Side-chain swaps in a nanobody designed against a haloacid dehalogenase

The target is a haloacid dehalogenase from Fructobacillus, or possibly one domain of it: MSGKEYLIFDLDGTLVDSMPFWENLATELLHRHGIDQLPADLHDRIQTMTLTDSAVFIQELFALPVTAESLAQEMRALMDQHYRNDIPLKVGVYAYLQNAYQSGRKIVLATASSSVLAKDCLRRLKLLPFFDFVFFCEDVGQDKTQPTIYQAAARYFGQQPNKISVYEDALYAASTAKRAGFHLIGVYDHQSKKEWTDLQNLADETIDFATVVKGENK

The starting nanobody, numbered sequentially rather than by an antibody scheme, is: EVQLLESGGGEVQPGGSLRLSCAASGFSVSDDYLSWYRQAPGKQREWVSEIEKSGKKYYAESVKGRFTISRDNAKNTLYLQMSSLRAEDTAVYYCAKLGVYLFMSYVTHWGQGTLVTVKP

Backbone model:
Amino acid sequence: MSGKEYLIFDLDGTLVDSMPFWENLATELLHRHGIDQLPADLHDRIQTMTLTDSAVFIQELFALPVTAESLAQEMRALMDQHYRNDIPLKVGVYAYLQNAYQSGRKIVLATASSSVLAKDCLRRLKLLPFFDFVFFCEDVGQDKTQPTIYQAAARYFGQQPNKISVYEDALYAASTAKRAGFHLIGVYDHQSKKEWTDLQNLADETIDFATVVKGENK
Amino acid sequence: EVQLLESGGGEVQPGGSLRLSCAASGFSVSDDYLSWYRQAPGKQREWVSEIEKSGKKYYAESVKGRFTISRDNAKNTLYLQMSSLRAEDTAVYYCAKLGVYLFMSYVTHWGQGTLVTVKP
Repeated sequence: MSGKEYLIFDLDGTLVDSMPFWENLATELLHRHGIDQLPADLHDRIQTMTLTDSAVFIQELFALPVTAESLAQEMRALMDQHYRNDIPLKVGVYAYLQNAYQSGRKIVLATASSSVLAKDCLRRLKLLPFFDFVFFCEDVGQDKTQPTIYQAAARYFGQQPNKISVYEDALYAASTAKRAGFHLIGVYDHQSKKEWTDLQNLADETIDFATVVKGENK
Repeated sequence: EVQLLESGGGEVQPGGSLRLSCAASGFSVSDDYLSWYRQAPGKQREWVSEIEKSGKKYYAESVKGRFTISRDNAKNTLYLQMSSLRAEDTAVYYCAKLGVYLFMSYVTHWGQGTLVTVKP
């Protein structure tokens, strides 16, 4: 069992396999607007845009008869539905959390996702009982470029950062946690695989939950 | 190699104005997302403003209506025009280059900062 006695988990790309849904979002949106023939490079171009910029780009490129703001809202609504109904656990996550919980470890979530949707997702996936508390970036007023959410979790635990393990799949957020003095466990995620080597070099430990379930008793 | 160099900080009276500049190299300011952050003495760094690739602009509530973010693509420079300055605006100001992946933004590079002091 890896990690300290106090654990902070990210949600997207760490516990839940949400990244493919984000990657397919524009395709799904355009299908709903009757556009089935998409430029081959559409995904590569828009995945480096914010949701609002991608909505503007899509609206203009396809001359859609709705506002870019309306498209952005529709994109958010599609993802909300996926969190409520469709996004699965990453392989191995349930067993890992169950073992951590049964070992007496204290576990919280720190997520950029909206509070209602994250809780609904965790409840549907039967993960919610494992968490003492769920911290949201929207509540602490800072994104994960700042350590605020991890420090809020540390205050909740009453522990110094070096007694706490942070599980993150995103290099930028992982960097924030590491600089703030937390023990960092880098989580493999296929959609972030281009950053994996950098994350391995940064982290104190790494994990791929799928391989841990298959044979991690070492 | 990406570099960001802030300038234009200094001392100013309350109610005064100042324009910060961030000279970028190693990338084009028109191709990326850019932001200003600030850090007051003894406080955490906080977000101030962002300009998206499209030119859409966002501001923290504490500076809205007083600060204007802009860029000059020909000079490859980001600006923060600050007006109606207050003592609480005293901070080191940082420009930042953002990366975006799957619709989420994050800072990839920080400038070294420029100090703004608003006299009490």

Every statement about binding, like every structure described, comes from computation rather than measurement.

The first step is Tyr101→Arg in the binder's CDR3, where tyrosine hydrogen-bonds to the backbone of target Gln191. The variant scores above the start and becomes the baseline. Arginine bonds to target Ser192 instead, and its long, flexible chain may reach polar partners more easily.

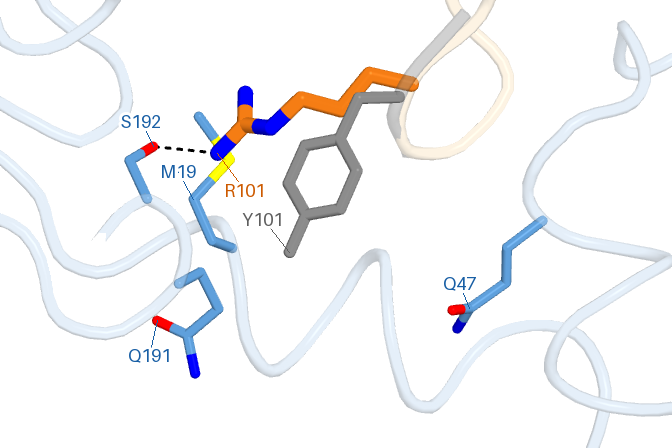
Tyr101→Arg near target Gln191 and Ser192, with the old side chain gray, the new one orange and target residues blue. The close-ups each come from a single predicted structure, whose polar contacts are dashed; only those that persist from model to model count as bonds in the text.

Val107→Leu lengthens a CDR3 side chain resting on target Thr145. The predicted effect is strongly negative, and valine stays. The model cannot place the variant reliably; there may be too little room for leucine.

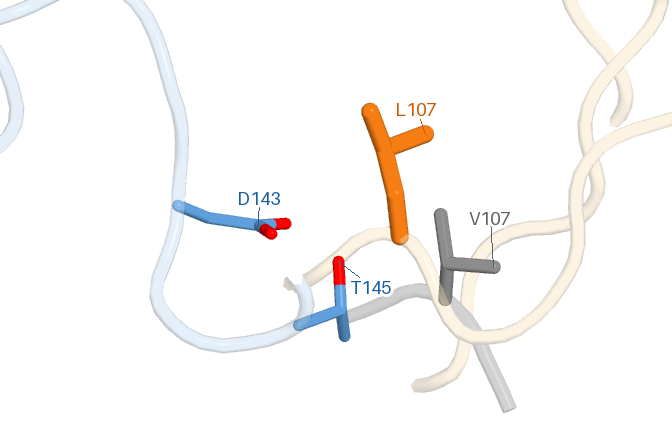
Val107→Leu beside target Asp143 and Thr145.

Phe103→Ile replaces a CDR3 ring lying in a largely hydrophobic target pocket that includes Trp22, Leu25, Ile46, Leu51 and Met75. The design scores far below the baseline and is dropped. No dependable complex emerges, suggesting that hydrophobicity alone is insufficient here.

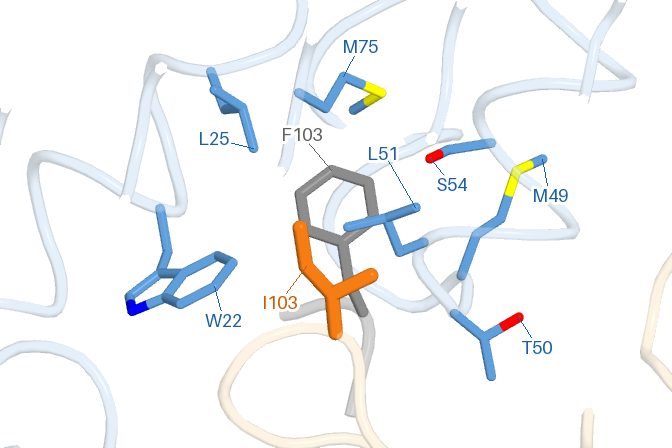
Phe103→Ile among target Trp22, Leu25, Leu51 and Met75.

The next step combines Glu52→Arg, Arg101→Tyr, Phe103→Gly and Tyr106→His. On the target, CDR2's Glu52 touches Thr50 and Asp53, while the others meet Ser192, the pocket and Tyr172, respectively. The set is predicted to be very damaging and is discarded. Its binding geometry is uncertain, and no single swap can be blamed.

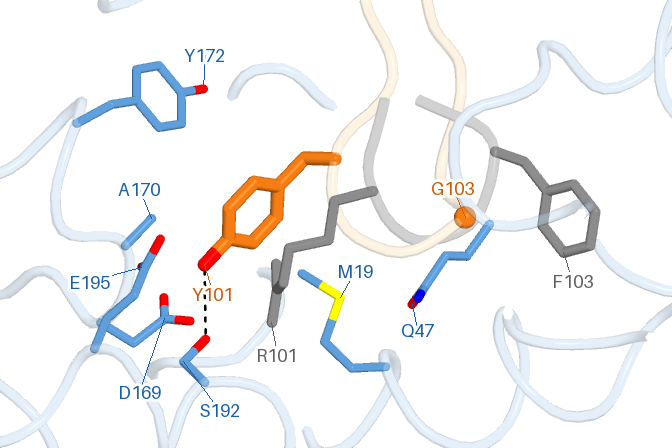
Phe103→Gly and Arg101→Tyr, with target Met19, Gln47, Asp169 and Ser192.

Phe103→Val puts a small aliphatic group in place of the pocket's ring. By the model, this variant is much less likely to bind, so phenylalanine remains. Again there is no trustworthy structure. Valine and isoleucine both branch at the beta carbon, which may disturb the loop's shape.

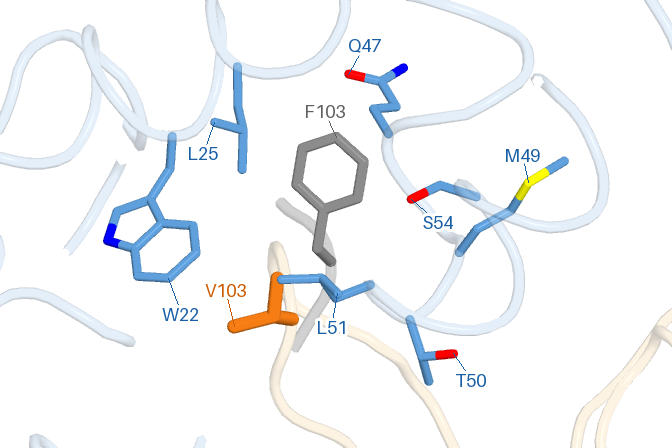
Phe103→Val near target Trp22, Leu25 and Leu51.

Leu102→Met alters a CDR3 residue that touches target Met19, Trp22 and Glu23 and shares a backbone hydrogen bond with Gln47. The swap is predicted to be advantageous and is kept. Methionine lies against target Asp12, Met19 and Trp22, while binder Arg101 gains contact with Met19 and the Asp12 backbone. An unbranched chain may let the loop settle more favorably.

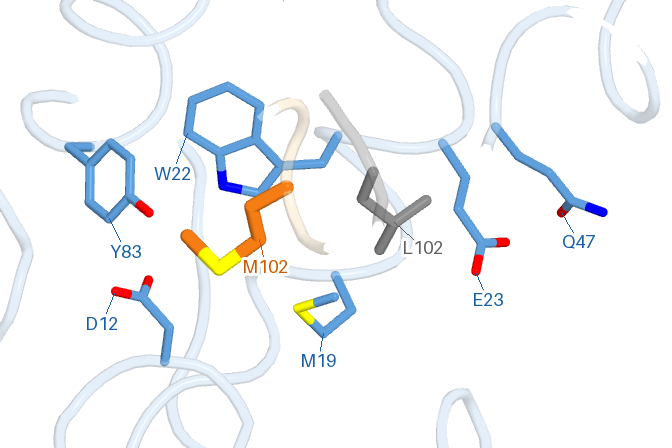
Leu102→Met among target Asp12, Met19, Trp22 and Glu23.

Phe103→Gly removes the ring from the pocket, where this residue's backbone now bonds to that of target Leu51. The swap is predicted to be tolerated, scoring about level, and the baseline stands. Glycine loses the packing but retains the backbone bond. Backbone fit may therefore matter more than filling the pocket, although the beta-branched variants had leucine at binder position 102, which limits the comparison.

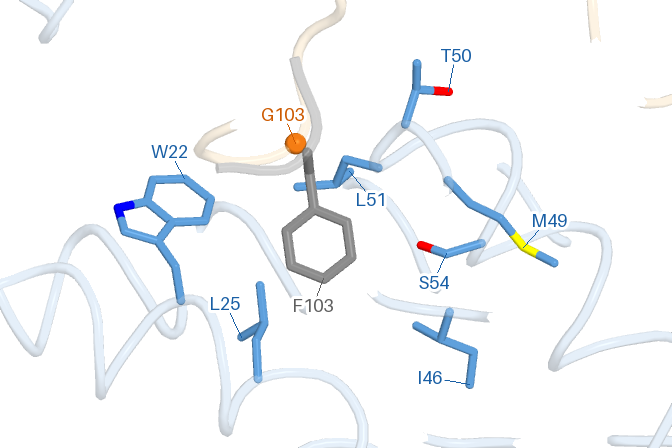
Phe103→Gly beside target Trp22, Ile46 and Leu51.

Val100→Tyr, Met102→Leu, Phe103→Ile and Ser105→His come together in CDR3. On the target, valine touches Thr48 and Met49, methionine the Met19 patch and phenylalanine the pocket, while serine grazes Thr50. The combination scores far below the baseline and is set aside. It has no reliable placement. The leucine and isoleucine are already suspect, but their shares cannot be separated.

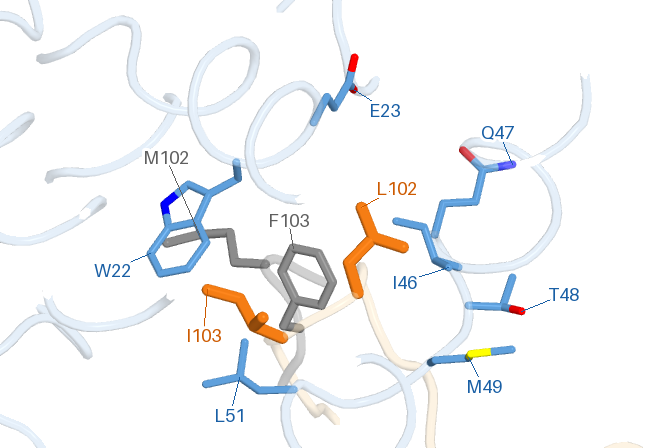
Phe103→Ile and Met102→Leu, overlaid on the earlier design's pose, near target Trp22, Gln47 and Leu51.

Arg101→Asn shortens a residue that now forms a salt bridge with target Asp169, bonds to the Asp12 backbone and lies against Met19 and Ala170. The predicted effect is negative, and arginine stays. The binder shifts, leaving asparagine only brushing target Gln47, Met49 and Thr50, and binder Met102 trades away its former partners. Arginine's reach and charge probably anchor the loop.

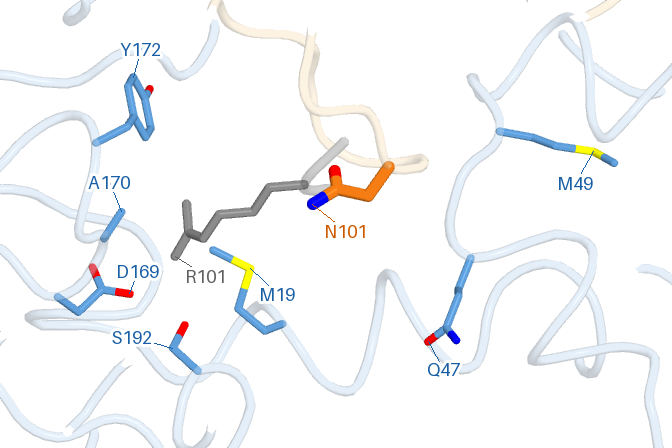
Arg101→Asn with target Met19, Gln47, Asp169 and Ala170.

Met102→Lys introduces a charge where methionine meets target Asp12, Met19 and Trp22. The model finds this design less likely to bind, and methionine is retained. Lysine keeps those neighbors and adds a salt bridge with Asp12, which perhaps fails to repay the cost of stripping water from a charge beside nonpolar groups.

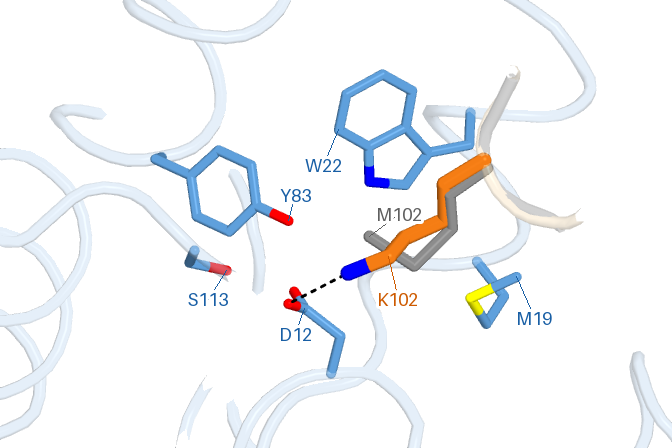
Met102→Lys among target Asp12, Met19 and Trp22.

Arg101→Ala cuts the side chain reaching target Asp12 and Asp169 down to a methyl group. This is predicted to be highly damaging and is not adopted. Alanine makes no lasting contact with the target, consistent with an anchoring role for arginine.

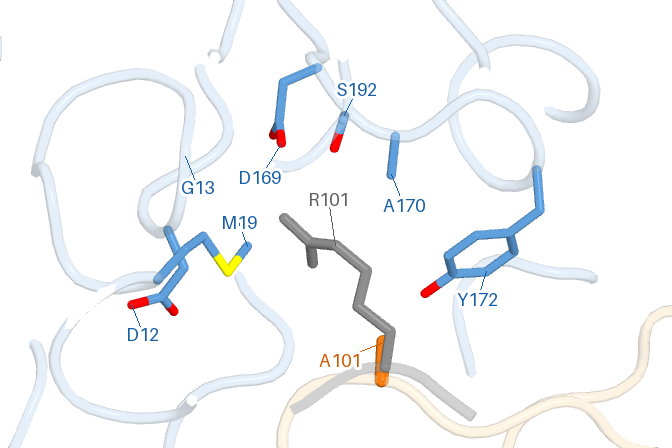
Arg101→Ala near target Asp12, Met19 and Asp169.

Lys57→Thr changes a CDR2 residue with no persistent target partner. The predicted effect is roughly neutral, and lysine stays. Threonine also has no such partner, which probably explains the indifference.

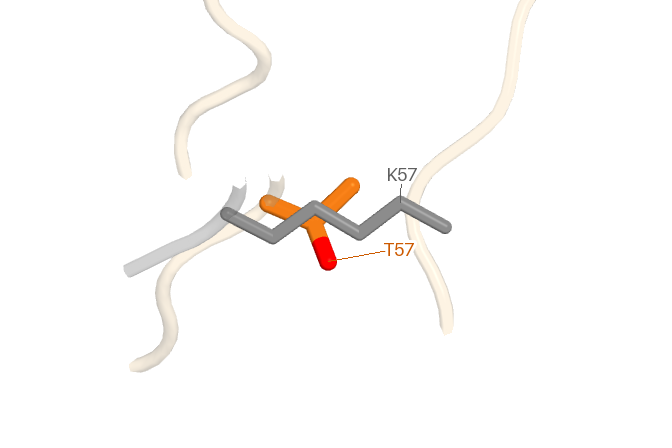
Lys57→Thr, with no target residue near enough to draw.

Tyr106→His exchanges the CDR3 ring lying against target Tyr172 for a smaller one. The variant is more likely to bind, by the model, and becomes the baseline. Histidine keeps that contact. Target Thr145 gains a hydrogen bond from the binder's Val107 backbone and packing from its framework Trp110, and binder Tyr33 adds a bond to target Thr50. The smaller ring may allow a closer approach.

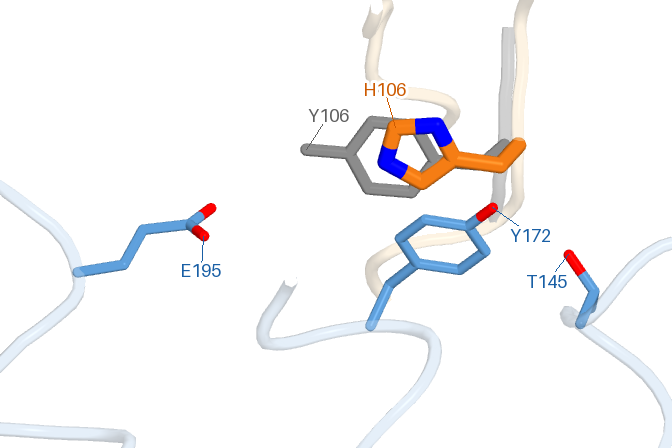
Tyr106→His beside target Thr145 and Tyr172.

Phe103→Gly returns on this baseline, again taking the ring away from target Trp22, Leu25 and their neighbors. It scores about the same and is not carried forward. The backbone bond to target Leu51 survives, supporting the inference that the ring is dispensable in this setting.

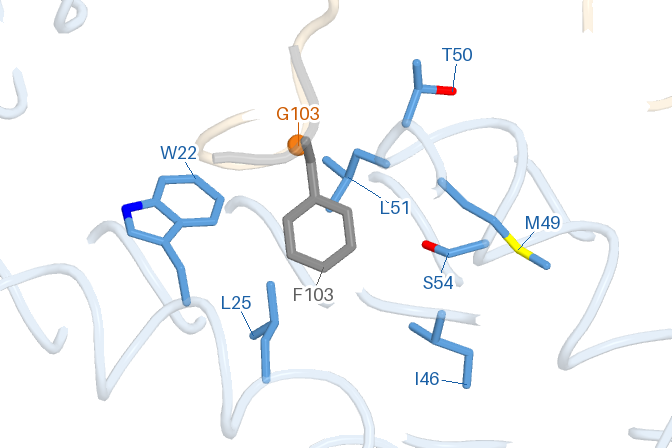
Phe103→Gly with target Trp22, Leu25 and Leu51.

Another step joins Leu34→Met, Ser54→Arg, Phe103→Tyr and Ser105→Leu. Binder Leu34 has no stable target contact, the serines skim the target at Asp53 and at Thr50 and Asp143, respectively, and phenylalanine occupies the pocket. The predicted effect is positive, and all four enter the baseline. Arg54 forms a salt bridge with target Glu60, Leu105 rests on target Thr50, Tyr103 preserves the pocket contacts, and Met34 remains unengaged. The added contacts could explain the gain, but no swap is tested alone.

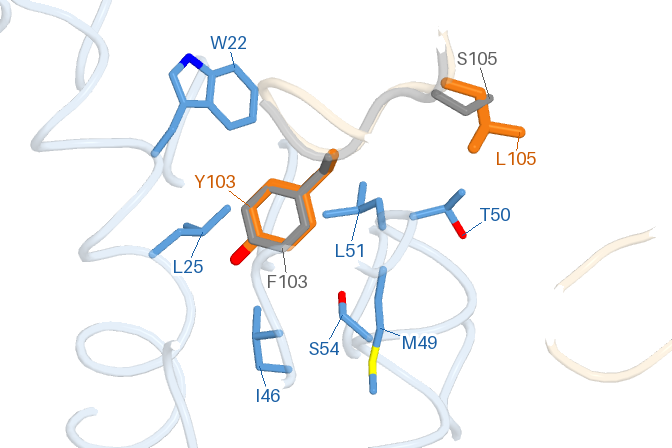
Phe103→Tyr and Ser105→Leu near target Trp22, Thr50 and Leu51.

Tyr33→Ile replaces a CDR1 ring that both packs against and hydrogen-bonds to target Thr50 and Asp53. The result scores far below the baseline, so tyrosine is kept. Isoleucine holds none of these contacts, presumably because it lacks the reach and the hydroxyl.

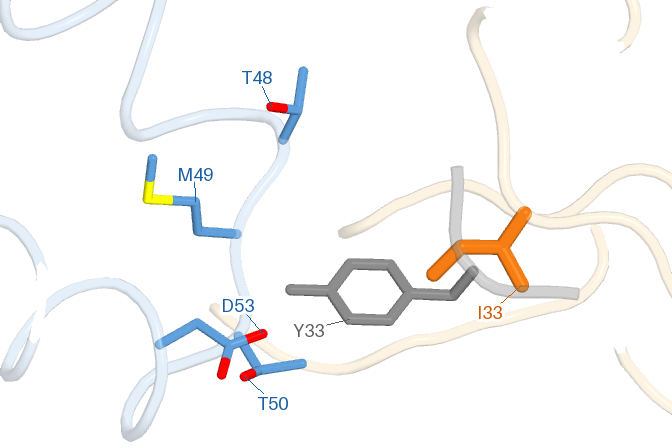
Tyr33→Ile beside target Thr50 and Asp53.

Tyr33→Glu, Arg101→Phe, Met102→Phe and Tyr103→His together alter the partners of target Asp53, Asp169, Met19 and the pocket, respectively. They are predicted to be severely damaging and are rejected. The model settles on no credible complex. Repulsion from Asp53 and loss of the Asp169 salt bridge are plausible causes, though neither is isolated.

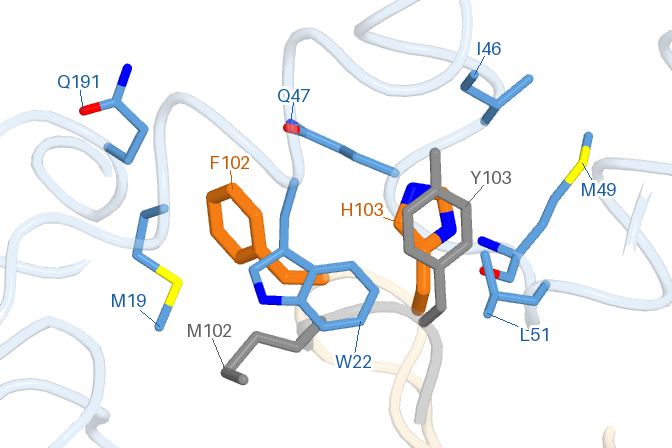
Tyr103→His and Met102→Phe near target Met19, Trp22 and Leu51.

The best design carries Leu34→Met, Ser54→Arg, Tyr101→Arg, Leu102→Met, Phe103→Tyr, Ser105→Leu and Tyr106→His. It scores far above the start, and its interface is predicted with confidence.

Its sequence is: EVQLLESGGGEVQPGGSLRLSCAASGFSVSDDYMSWYRQAPGKQREWVSEIEKRGKKYYAESVKGRFTISRDNAKNTLYLQMSSLRAEDTAVYYCAKLGVRMYMLHVTHWGQGTLVTVKP

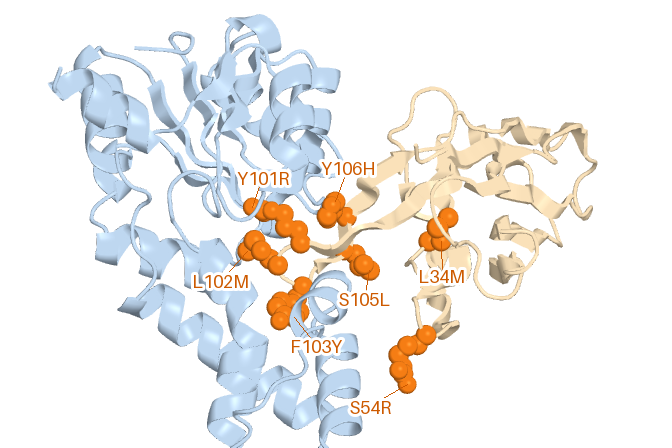
The final complex, with the target pale blue, the binder pale orange and side chains that differ from the start as orange spheres.

Against this target, the predictions favor an interface carried by the binder's CDR3 and supported by its Tyr33, whose ring and hydroxyl meet target Thr50 and Asp53. They prefer a long, positive arginine at binder position 101, facing target Asp169, and a flexible, uncharged methionine at 102, against target Met19 and Trp22. Histidine is preferred to tyrosine at 106, beside target Tyr172, and compact valine to leucine at 107, beside target Thr145. Position 103 accepts phenylalanine, tyrosine or glycine, each keeping the backbone bond to target Leu51. Binder Arg54 and Leu105 are favored only as part of a group.

The predictions argue against beta-branched residues at 103, short side chains at 101, lysine at 102 and loss of the tyrosine at 33.